# Fitting a nanobody to a DUF5675 surface

How should a binder meet a surface where acidic and basic side chains lie close together, with only a few hydrophobic groups among them? A charge that attracts one neighbour may repel another, and every buried polar group needs a partner to replace the water it loses. A DUF5675 domain-containing protein from Desulfovibrionaceae poses this problem to a 117-residue nanobody.

Target sequence: MRKVELIRVESTDESTLGALLVDGKSICWTLEEPWRDNQQNISCIPVGRYPIKLEYSPSRRCELWTVKDVPGRSYVRIHKGNTVDDTEGCPITGTKPGYLEGKRAVLGSREAFKVFMDAMGGSSEGVIEISYSSAKKS

Starting nanobody: QLQLVESGGGLVQAGGSLRLSCTASGSVDRMGWFRQGPGKEREFVASINLRKNRTYYVDSVKGRFTISRDNAKNTLYLQMNSLKSEDTAVYYCAARPPEDYDYYRHWGKGTRVTVSS

Modelled complex:
């Protein structure tokens, strides 16, 4: 059973940037939509601890790690993408943060996704903990 | 091998209009227009996310340029109105195939737009 941590480090009204760890190892960056009251398709999901399972996605035509038991949400999956327009409330992976067309982005998404999938290999089940960085800002 | 062919560039007087076209040879999930003026770096102009049907514009062209797509012809358009001399540039079409989530790697050869005063 894999242990995934998604730690959100930058939150704005346009996007949420995070760090992704698997079994305590830093794997890649993530981008999510901003918090919009957990609304389907337009919000990142609430902080918490959720089951995560490897499931087939018909729309993506591949297996994706799917976050389970999120109140009011379905099909929250970790997948490839660069900006929030590449997702409908799902975390997307990248090798580094950046900007595309004036929008916050994660870059190198294909490479980062491969590293994530390799790190999750050997299991089809896990737990993801989603949290915000505890850094204080005065 | 994705190919992009632009057309519609030319010479036009300031205040005039021009329509650019870009036809893609294969599947794309995002397309956009970039331009490079004399002695300048290539800059973003407008793009469309075909999956979400959303459009984006650089501030300097908002209200003057409209990006659109004909899905049946696999063709991207840029309607340019109220043209200004600073719009003079080579305009490039760029595209992203499905699942190719890197910065644009597919570019046309460009079409020249010259706006005279």

All structures and outcomes here come from computer predictions of the interface, not from measurement. Numbering runs sequentially along each chain rather than following an antibody scheme. Replacements are always in the binder, and target residues are identified as such.

## The CDR3 loop and its neighbours

True or false: Asp100 to Pro, Tyr101 to His and Asp102 to Thr together loosen the starting design's predicted binding? True, the mutant is expected to bind less tightly.

Originally, both aspartates form salt bridges with target Arg110, while Tyr101 rests against target Lys80, Gly81 and Asp86. Losing both charges and shrinking the ring could undermine this patch, but the mutant cannot be placed reliably, so its contacts are unknown. The starting design stays.

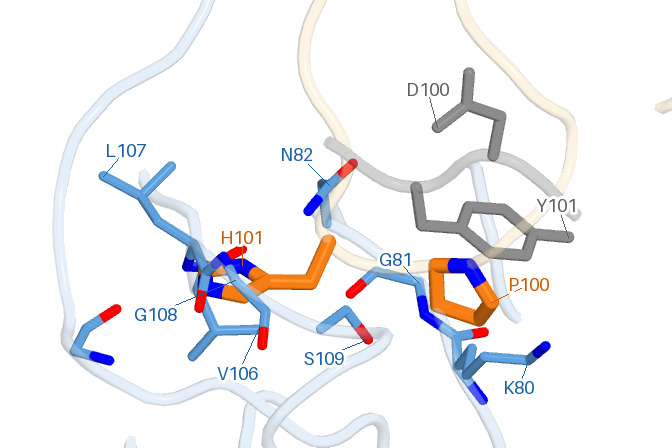
Tyr101 to His and Asp100 to Pro are overlaid on the earlier pose near target Lys80, Gly81 and Asn82, with old side chains gray, new ones orange and target residues blue. Throughout, dashed lines are the polar contacts of just the one model drawn; the text follows the consensus of the predictions, so the two can differ.

Does combining Asn49 to Ser with Glu99 to Gly leave binding unchanged? No, predicted binding goes up.

Asn49 hydrogen-bonds to the backbone of target Asp85, whereas the smaller serine nestles against that residue. Glycine gives up Glu99's salt bridge with target Arg60 and only grazes target Lys80 and Arg110. A better fit at 49 may outweigh these losses, though neither replacement is tested alone. Both carry forward into the best design so far.

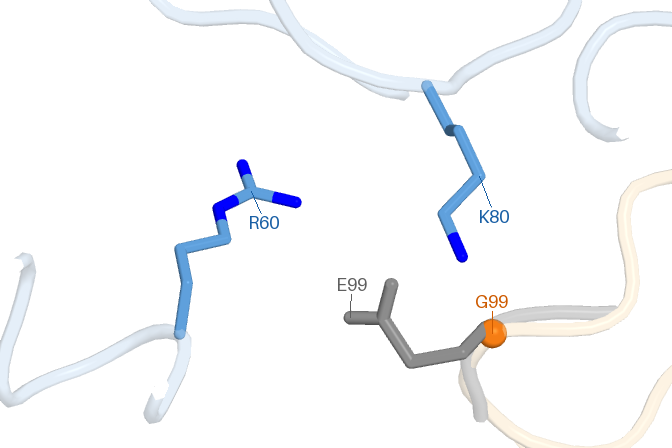
Glu99 to Gly is shown with target Arg60 and Lys80.

## Facing the target's acidic loops

What is the verdict on Lys52 to Arg: tighter, looser or the same? About the same, as modelled.

Lysine lies against target Asp85 and hydrogen-bonds to the backbone of target Thr87. Arginine keeps these contacts and adds others, including a salt bridge with target Glu33 and a hydrogen bond to the backbone of target Asn41. The cost of ordering and dehydrating the larger side chain may cancel the gain. Lys52 stays.

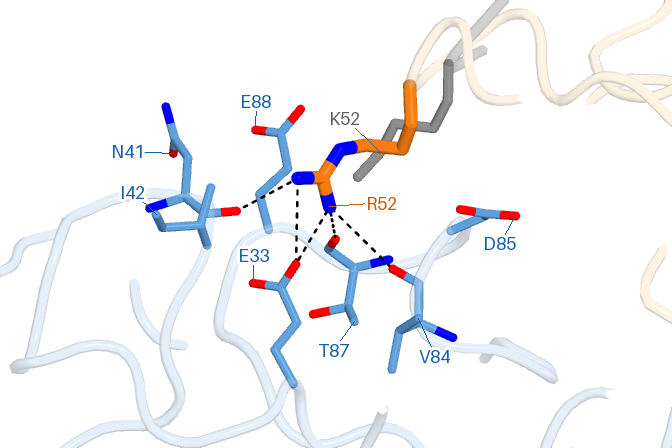
Lys52 to Arg is shown among target Glu33, Asn41, Asp85 and Thr87.

Put plainly, does Arg30 to Lys help or harm binding? Neither, really, in the prediction.

Arginine bridges target Asp85 and Glu101, while lysine pairs only with the glutamate. The link to target Asp85 may be dispensable, or offset by new packing of binder Asp102 and Tyr103 against target Arg110 and Leu107, respectively. Arg30 is kept.

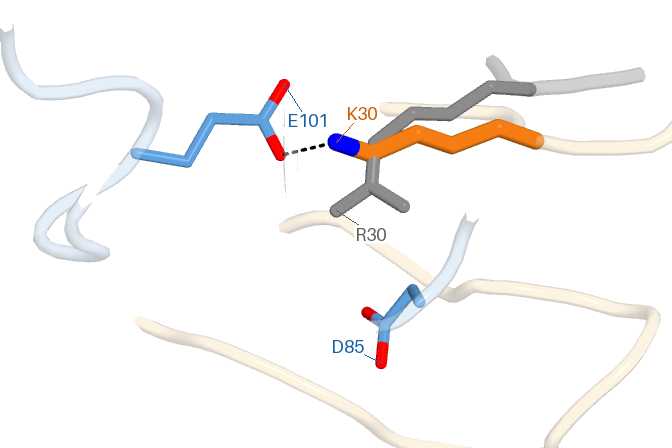
Arg30 to Lys is shown with target Asp85 and Glu101.

Does the nanobody bind better with Arg96 to His? No, it is predicted to bind far worse.

Arginine hydrogen-bonds to target Asn82 and forms a salt bridge with target Asp86. Histidine, shorter and mostly neutral, finds no lasting partner. Elsewhere, binder Arg30 shifts from target Asp85 to Asp86, and binder Asp100 loses its bridge to target Arg110. This lone replacement suggests that reach and positive charge matter at 96, and it is dropped.

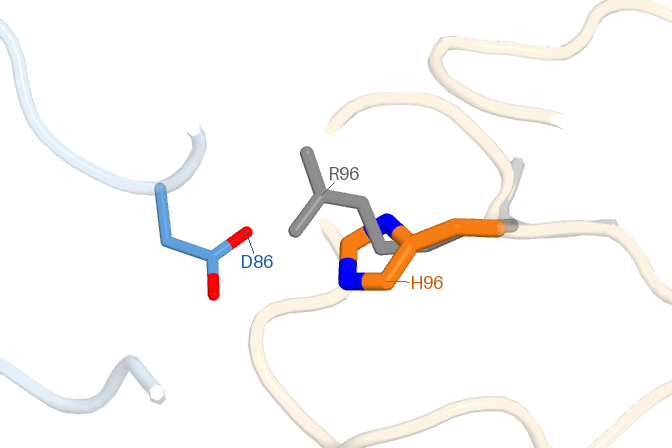
Arg96 to His is shown near target Asp86, with the old binder overlaid on the new pose.

True or false: a mutant with Arg30 to Tyr and Arg54 to Met binds less tightly than the best design so far? True, and the predicted loss is large.

Both arginines pair with target Asp85, and Arg30 also reaches target Glu101. Neutral side chains cannot form those salt bridges, which may explain the decline. With no dependable pose and two replacements, the blame cannot be divided. Both arginines stay.

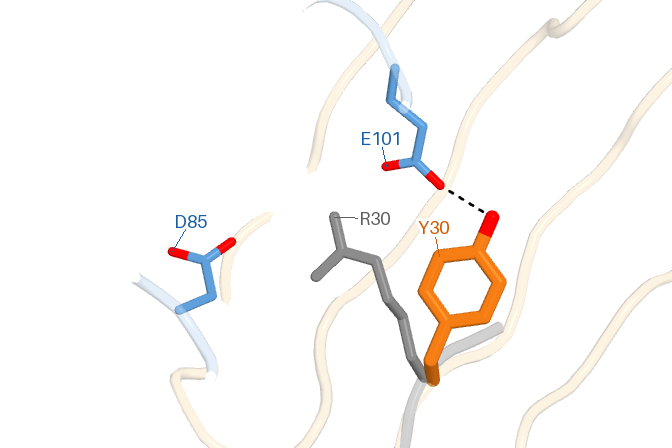
Arg30 to Tyr is shown with target Asp85 and Glu101.

Do Tyr56 to Trp and Arg105 to Tyr leave binding unchanged? No, computed binding falls sharply.

Tyr56 both touches and hydrogen-bonds to target Asp85 and Lys103, and tryptophan is bulkier and lacks its hydroxyl. Removing Arg105 might ease repulsion from target Arg110, so position 56 is the likelier cause. This remains an inference, because the mutant's placement is uncertain. Neither replacement is kept.

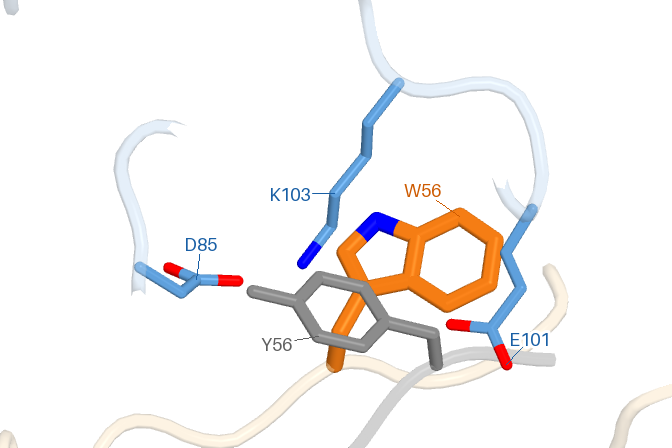
Tyr56 to Trp is shown with target Asp85, Glu101 and Lys103.

Is binding tighter, looser or the same with Ser49 to Lys? Far looser, the prediction says.

Serine sits against target Asp85, so a positive charge might seem attractive here. Yet the lysine mutant yields no trustworthy pose. There may be too little room for a long side chain where binder Lys52 and Arg54 already attend the same aspartate. Ser49 remains.

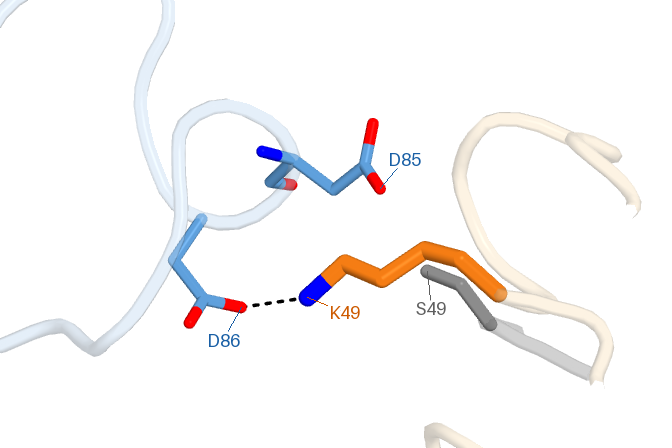
Ser49 to Lys is shown with target Asp85 and Asp86.

Does Ser49 to Asn together with Tyr103 to Phe help or harm? It harms predicted binding.

The restored asparagine only brushes target Asp85. Phenylalanine still lies against target Leu100 but loses tyrosine's packing and hydrogen bond with target Glu101. Either the poorer fit at 49 or the missing hydroxyl could be responsible, and the pair is set aside.

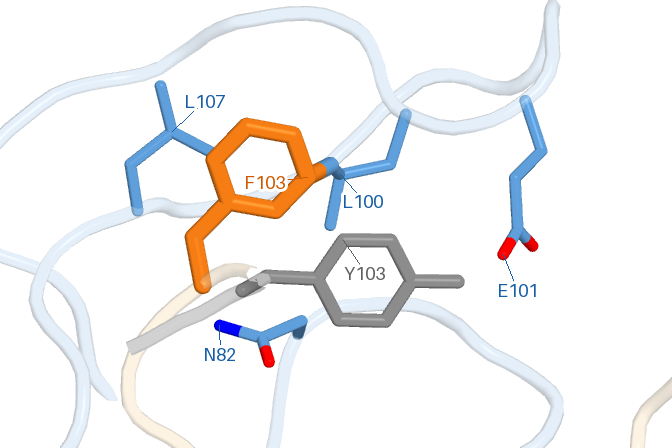
Tyr103 to Phe is shown with target Asn82, Leu100, Glu101 and Leu107.

Does the nanobody bind better with Arg30 to Lys, Ser49 to Gly and Lys52 to Arg? No, it is modelled as binding worse.

Lys30 keeps the bridge to target Glu101 but not to Asp85. Arg52 gains one to target Glu33 but no longer leans on target Asp85, which Gly49 scarcely reaches. The replacements at 30 and 52 are each roughly neutral alone, so suspicion falls on glycine or on the combined retreat from that aspartate. None carries forward.

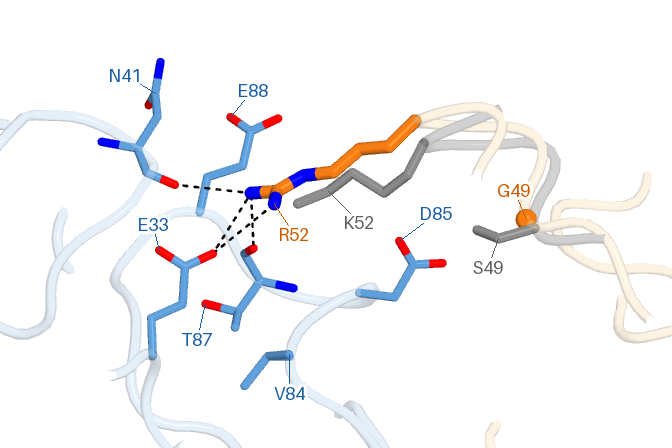
Lys52 to Arg and Ser49 to Gly are shown near target Glu33, Asp85 and Thr87.

## Around target Asn82 and Arg110, and at the rim

True or false: Tyr101 to Thr with Asp102 to Tyr weakens binding? True, the expected binding is much weaker.

Tyr101 spreads across target Lys80, Gly81, Asn82 and Asp86, a span that threonine is probably too small to cover. Tyrosine at 102 also removes the charge that pairs with target Arg110. No reliable complex emerges to check either explanation, and the mutant is discarded.

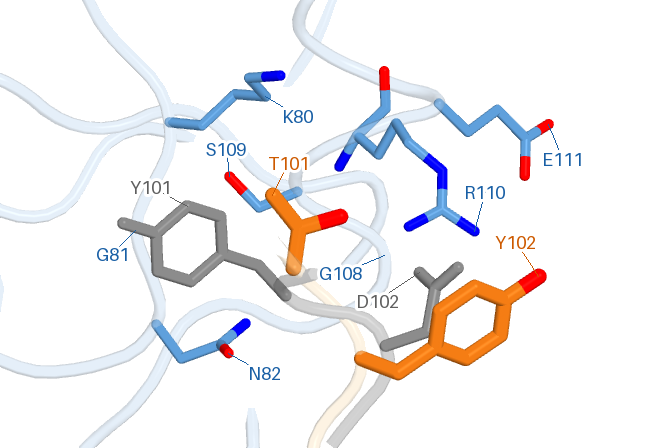
Tyr101 to Thr and Asp102 to Tyr are overlaid on the earlier pose near target Lys80, Asn82 and Arg110.

Does Asn53 to Gly leave binding unchanged? Yes, predicted binding is essentially unchanged.

Neither residue holds a steady contact with the target, although binder neighbours Lys52 and Arg54 do. The side chain at 53 therefore seems to contribute little, and asparagine stays.

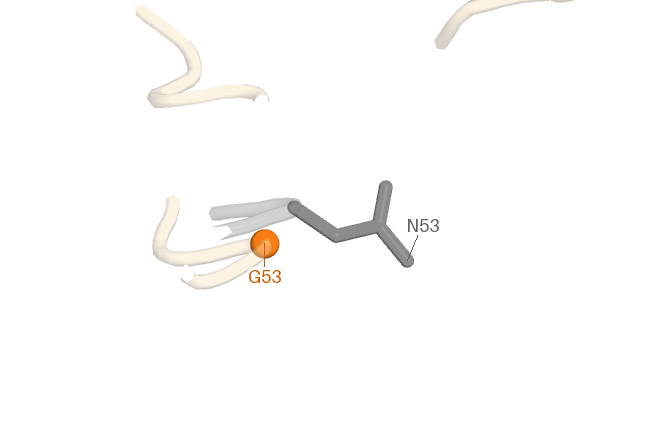
Asn53 to Gly is shown with no target residue close enough to draw.

What is the verdict on Arg96 to Tyr, Asp100 to Glu and Arg105 to Gln: tighter, looser or the same? Much looser, as computed.

Tyr96 only skims target Asn82 and Asp86, where arginine makes a hydrogen bond and a salt bridge. Neither Glu100 nor Gln105 engages the target, and binder Tyr104 loses its hydrogen bond to target Glu101. The result echoes the histidine mutant at 96, although all three replacements may contribute. None is adopted.

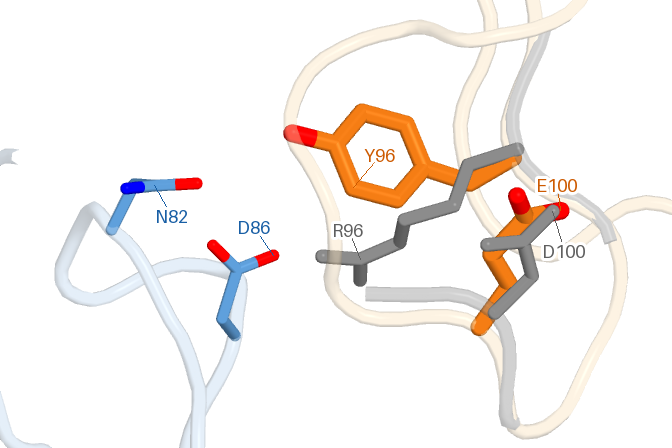
Arg96 to Tyr and Asp100 to Glu are shown with target Asn82 and Asp86, the old binder overlaid on the new pose.

In plain terms, does Asp102 to Glu help or harm? It helps predicted binding.

Aspartate forms a salt bridge with target Arg110, whereas glutamate packs against that residue instead. The extra methylene may allow a more comfortable fit with the same charge, but the contacts alone do not explain the gain. This mutant becomes the best design so far.

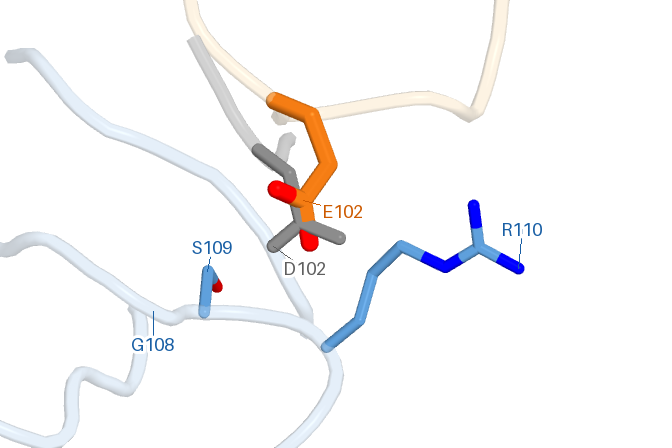
Asp102 to Glu is shown with target Gly108, Ser109 and Arg110.

## Charges across the interface

Does the nanobody bind better with Arg30 to Glu, Gly99 to Glu and Glu102 to Asp? Yes, it is predicted to bind better.

Reversing the charge at 30 trades bridges to target Asp85 and Glu101 for one to target Lys103, although the glutamates now lie close together. Glu99 pairs with target Lys80, and its backbone hydrogen-bonds to target Arg110. Asp102 hydrogen-bonds to target Asn82 and the backbone of target Gly108 while touching target Leu107. Binder Asp100 loses its bridge to target Arg110.

Positions 99 and 102 thus regain their starting residues with different partners, which suggests that their value depends on their surroundings. All three replacements carry forward, and none can take sole credit.

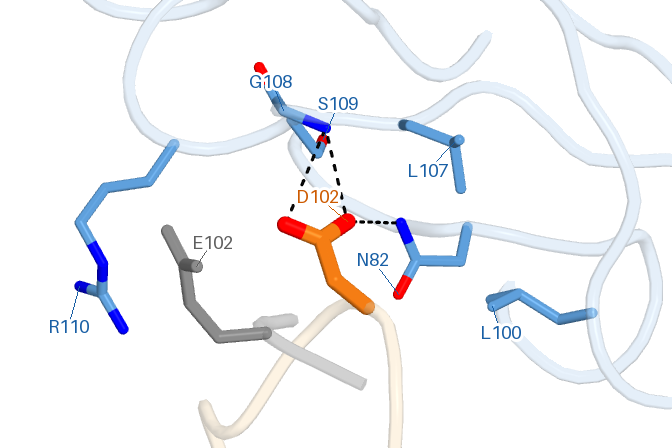
Glu102 to Asp is shown with target Asn82, Leu107, Gly108 and Arg110.

True or false: the Arg51 to His mutant binds less tightly than the best design so far? True, by a wide predicted margin.

Arg51 sits near target Arg60, an apparent repulsion, but also lies against target Asp86. Histidine loses that packing and makes only glancing contact with target Asp85. A long, positive side chain beside this acidic loop seems worth more than the repulsion costs, and Arg51 stays.

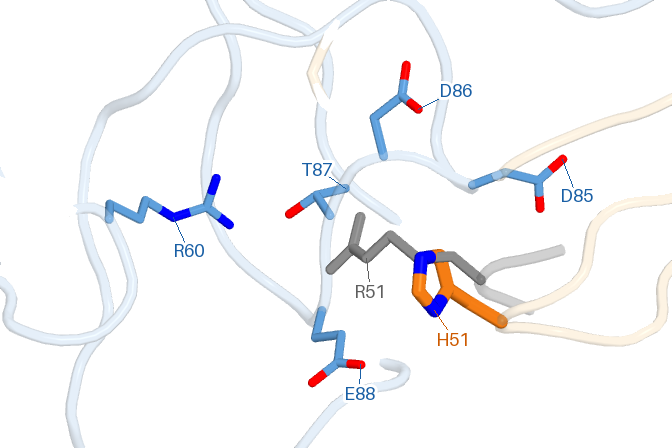
Arg51 to His is shown with target Arg60, Asp85 and Asp86.

Do Glu30 to Lys, Arg96 to Pro and Tyr101 to Phe leave binding unchanged? No, modelled binding drops steeply.

In the best design so far, Glu30 pairs with target Lys103, Arg96 now pairs with target Glu101, and Tyr101 covers target Lys80, Gly81, Asn82 and Arg110. Lysine reverses a charge, proline removes another and constrains the backbone, and phenylalanine lacks a hydroxyl. Any of these could matter, and the pose is too uncertain to say which. The mutant is dropped.

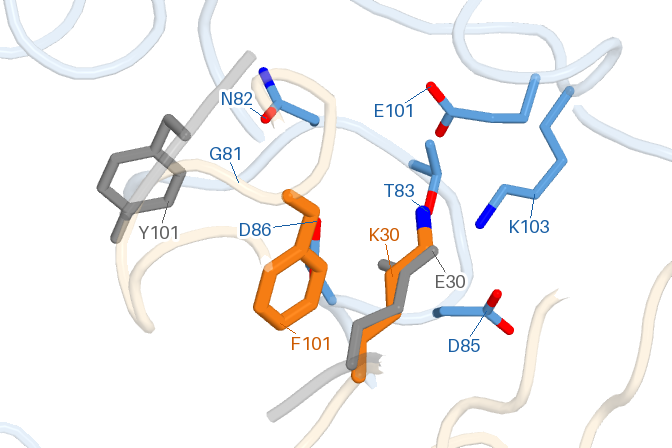
Tyr101 to Phe and Glu30 to Lys are overlaid on the earlier pose near target Gly81, Asn82, Glu101 and Lys103.

## The whole interface

The best design overall comes from the mutant combining Arg30 to Glu, Gly99 to Glu and Glu102 to Asp. It differs from the start only by Arg30 to Glu and Asn49 to Ser, yet is predicted to bind far better, with a confidently modelled interface.

Final sequence: QLQLVESGGGLVQAGGSLRLSCTASGSVDEMGWFRQGPGKEREFVASISLRKNRTYYVDSVKGRFTISRDNAKNTLYLQMNSLKSEDTAVYYCAARPPEDYDYYRHWGKGTRVTVSS

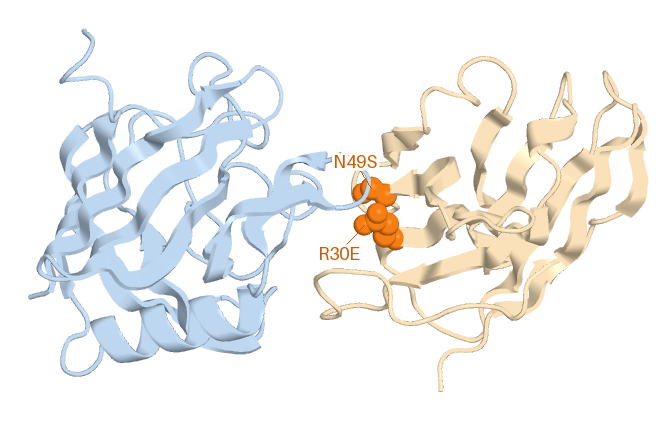
The final complex is shown with the target pale blue, the binder pale orange and side chains that differ from the start as orange spheres.

The predictions favor long, positive side chains facing the target's acidic loops. The clearest cases are binder Arg51 and Arg96, where histidine alone is very costly. Position 52 accepts lysine or arginine, and serine suits position 49 beside target Asp85. Arg54, Tyr56 and Tyr101 also appear to carry the interface, though their evidence comes from combined replacements.

Toward the target's basic residues and Asn82, the predictions favor binder Glu30, Glu99 and Asp102 as a set, with the preferred acid at 102 depending on context. They disfavor lysine at 49, stripping contacts from target Asp85, and removing an arginine merely because a like charge lies nearby.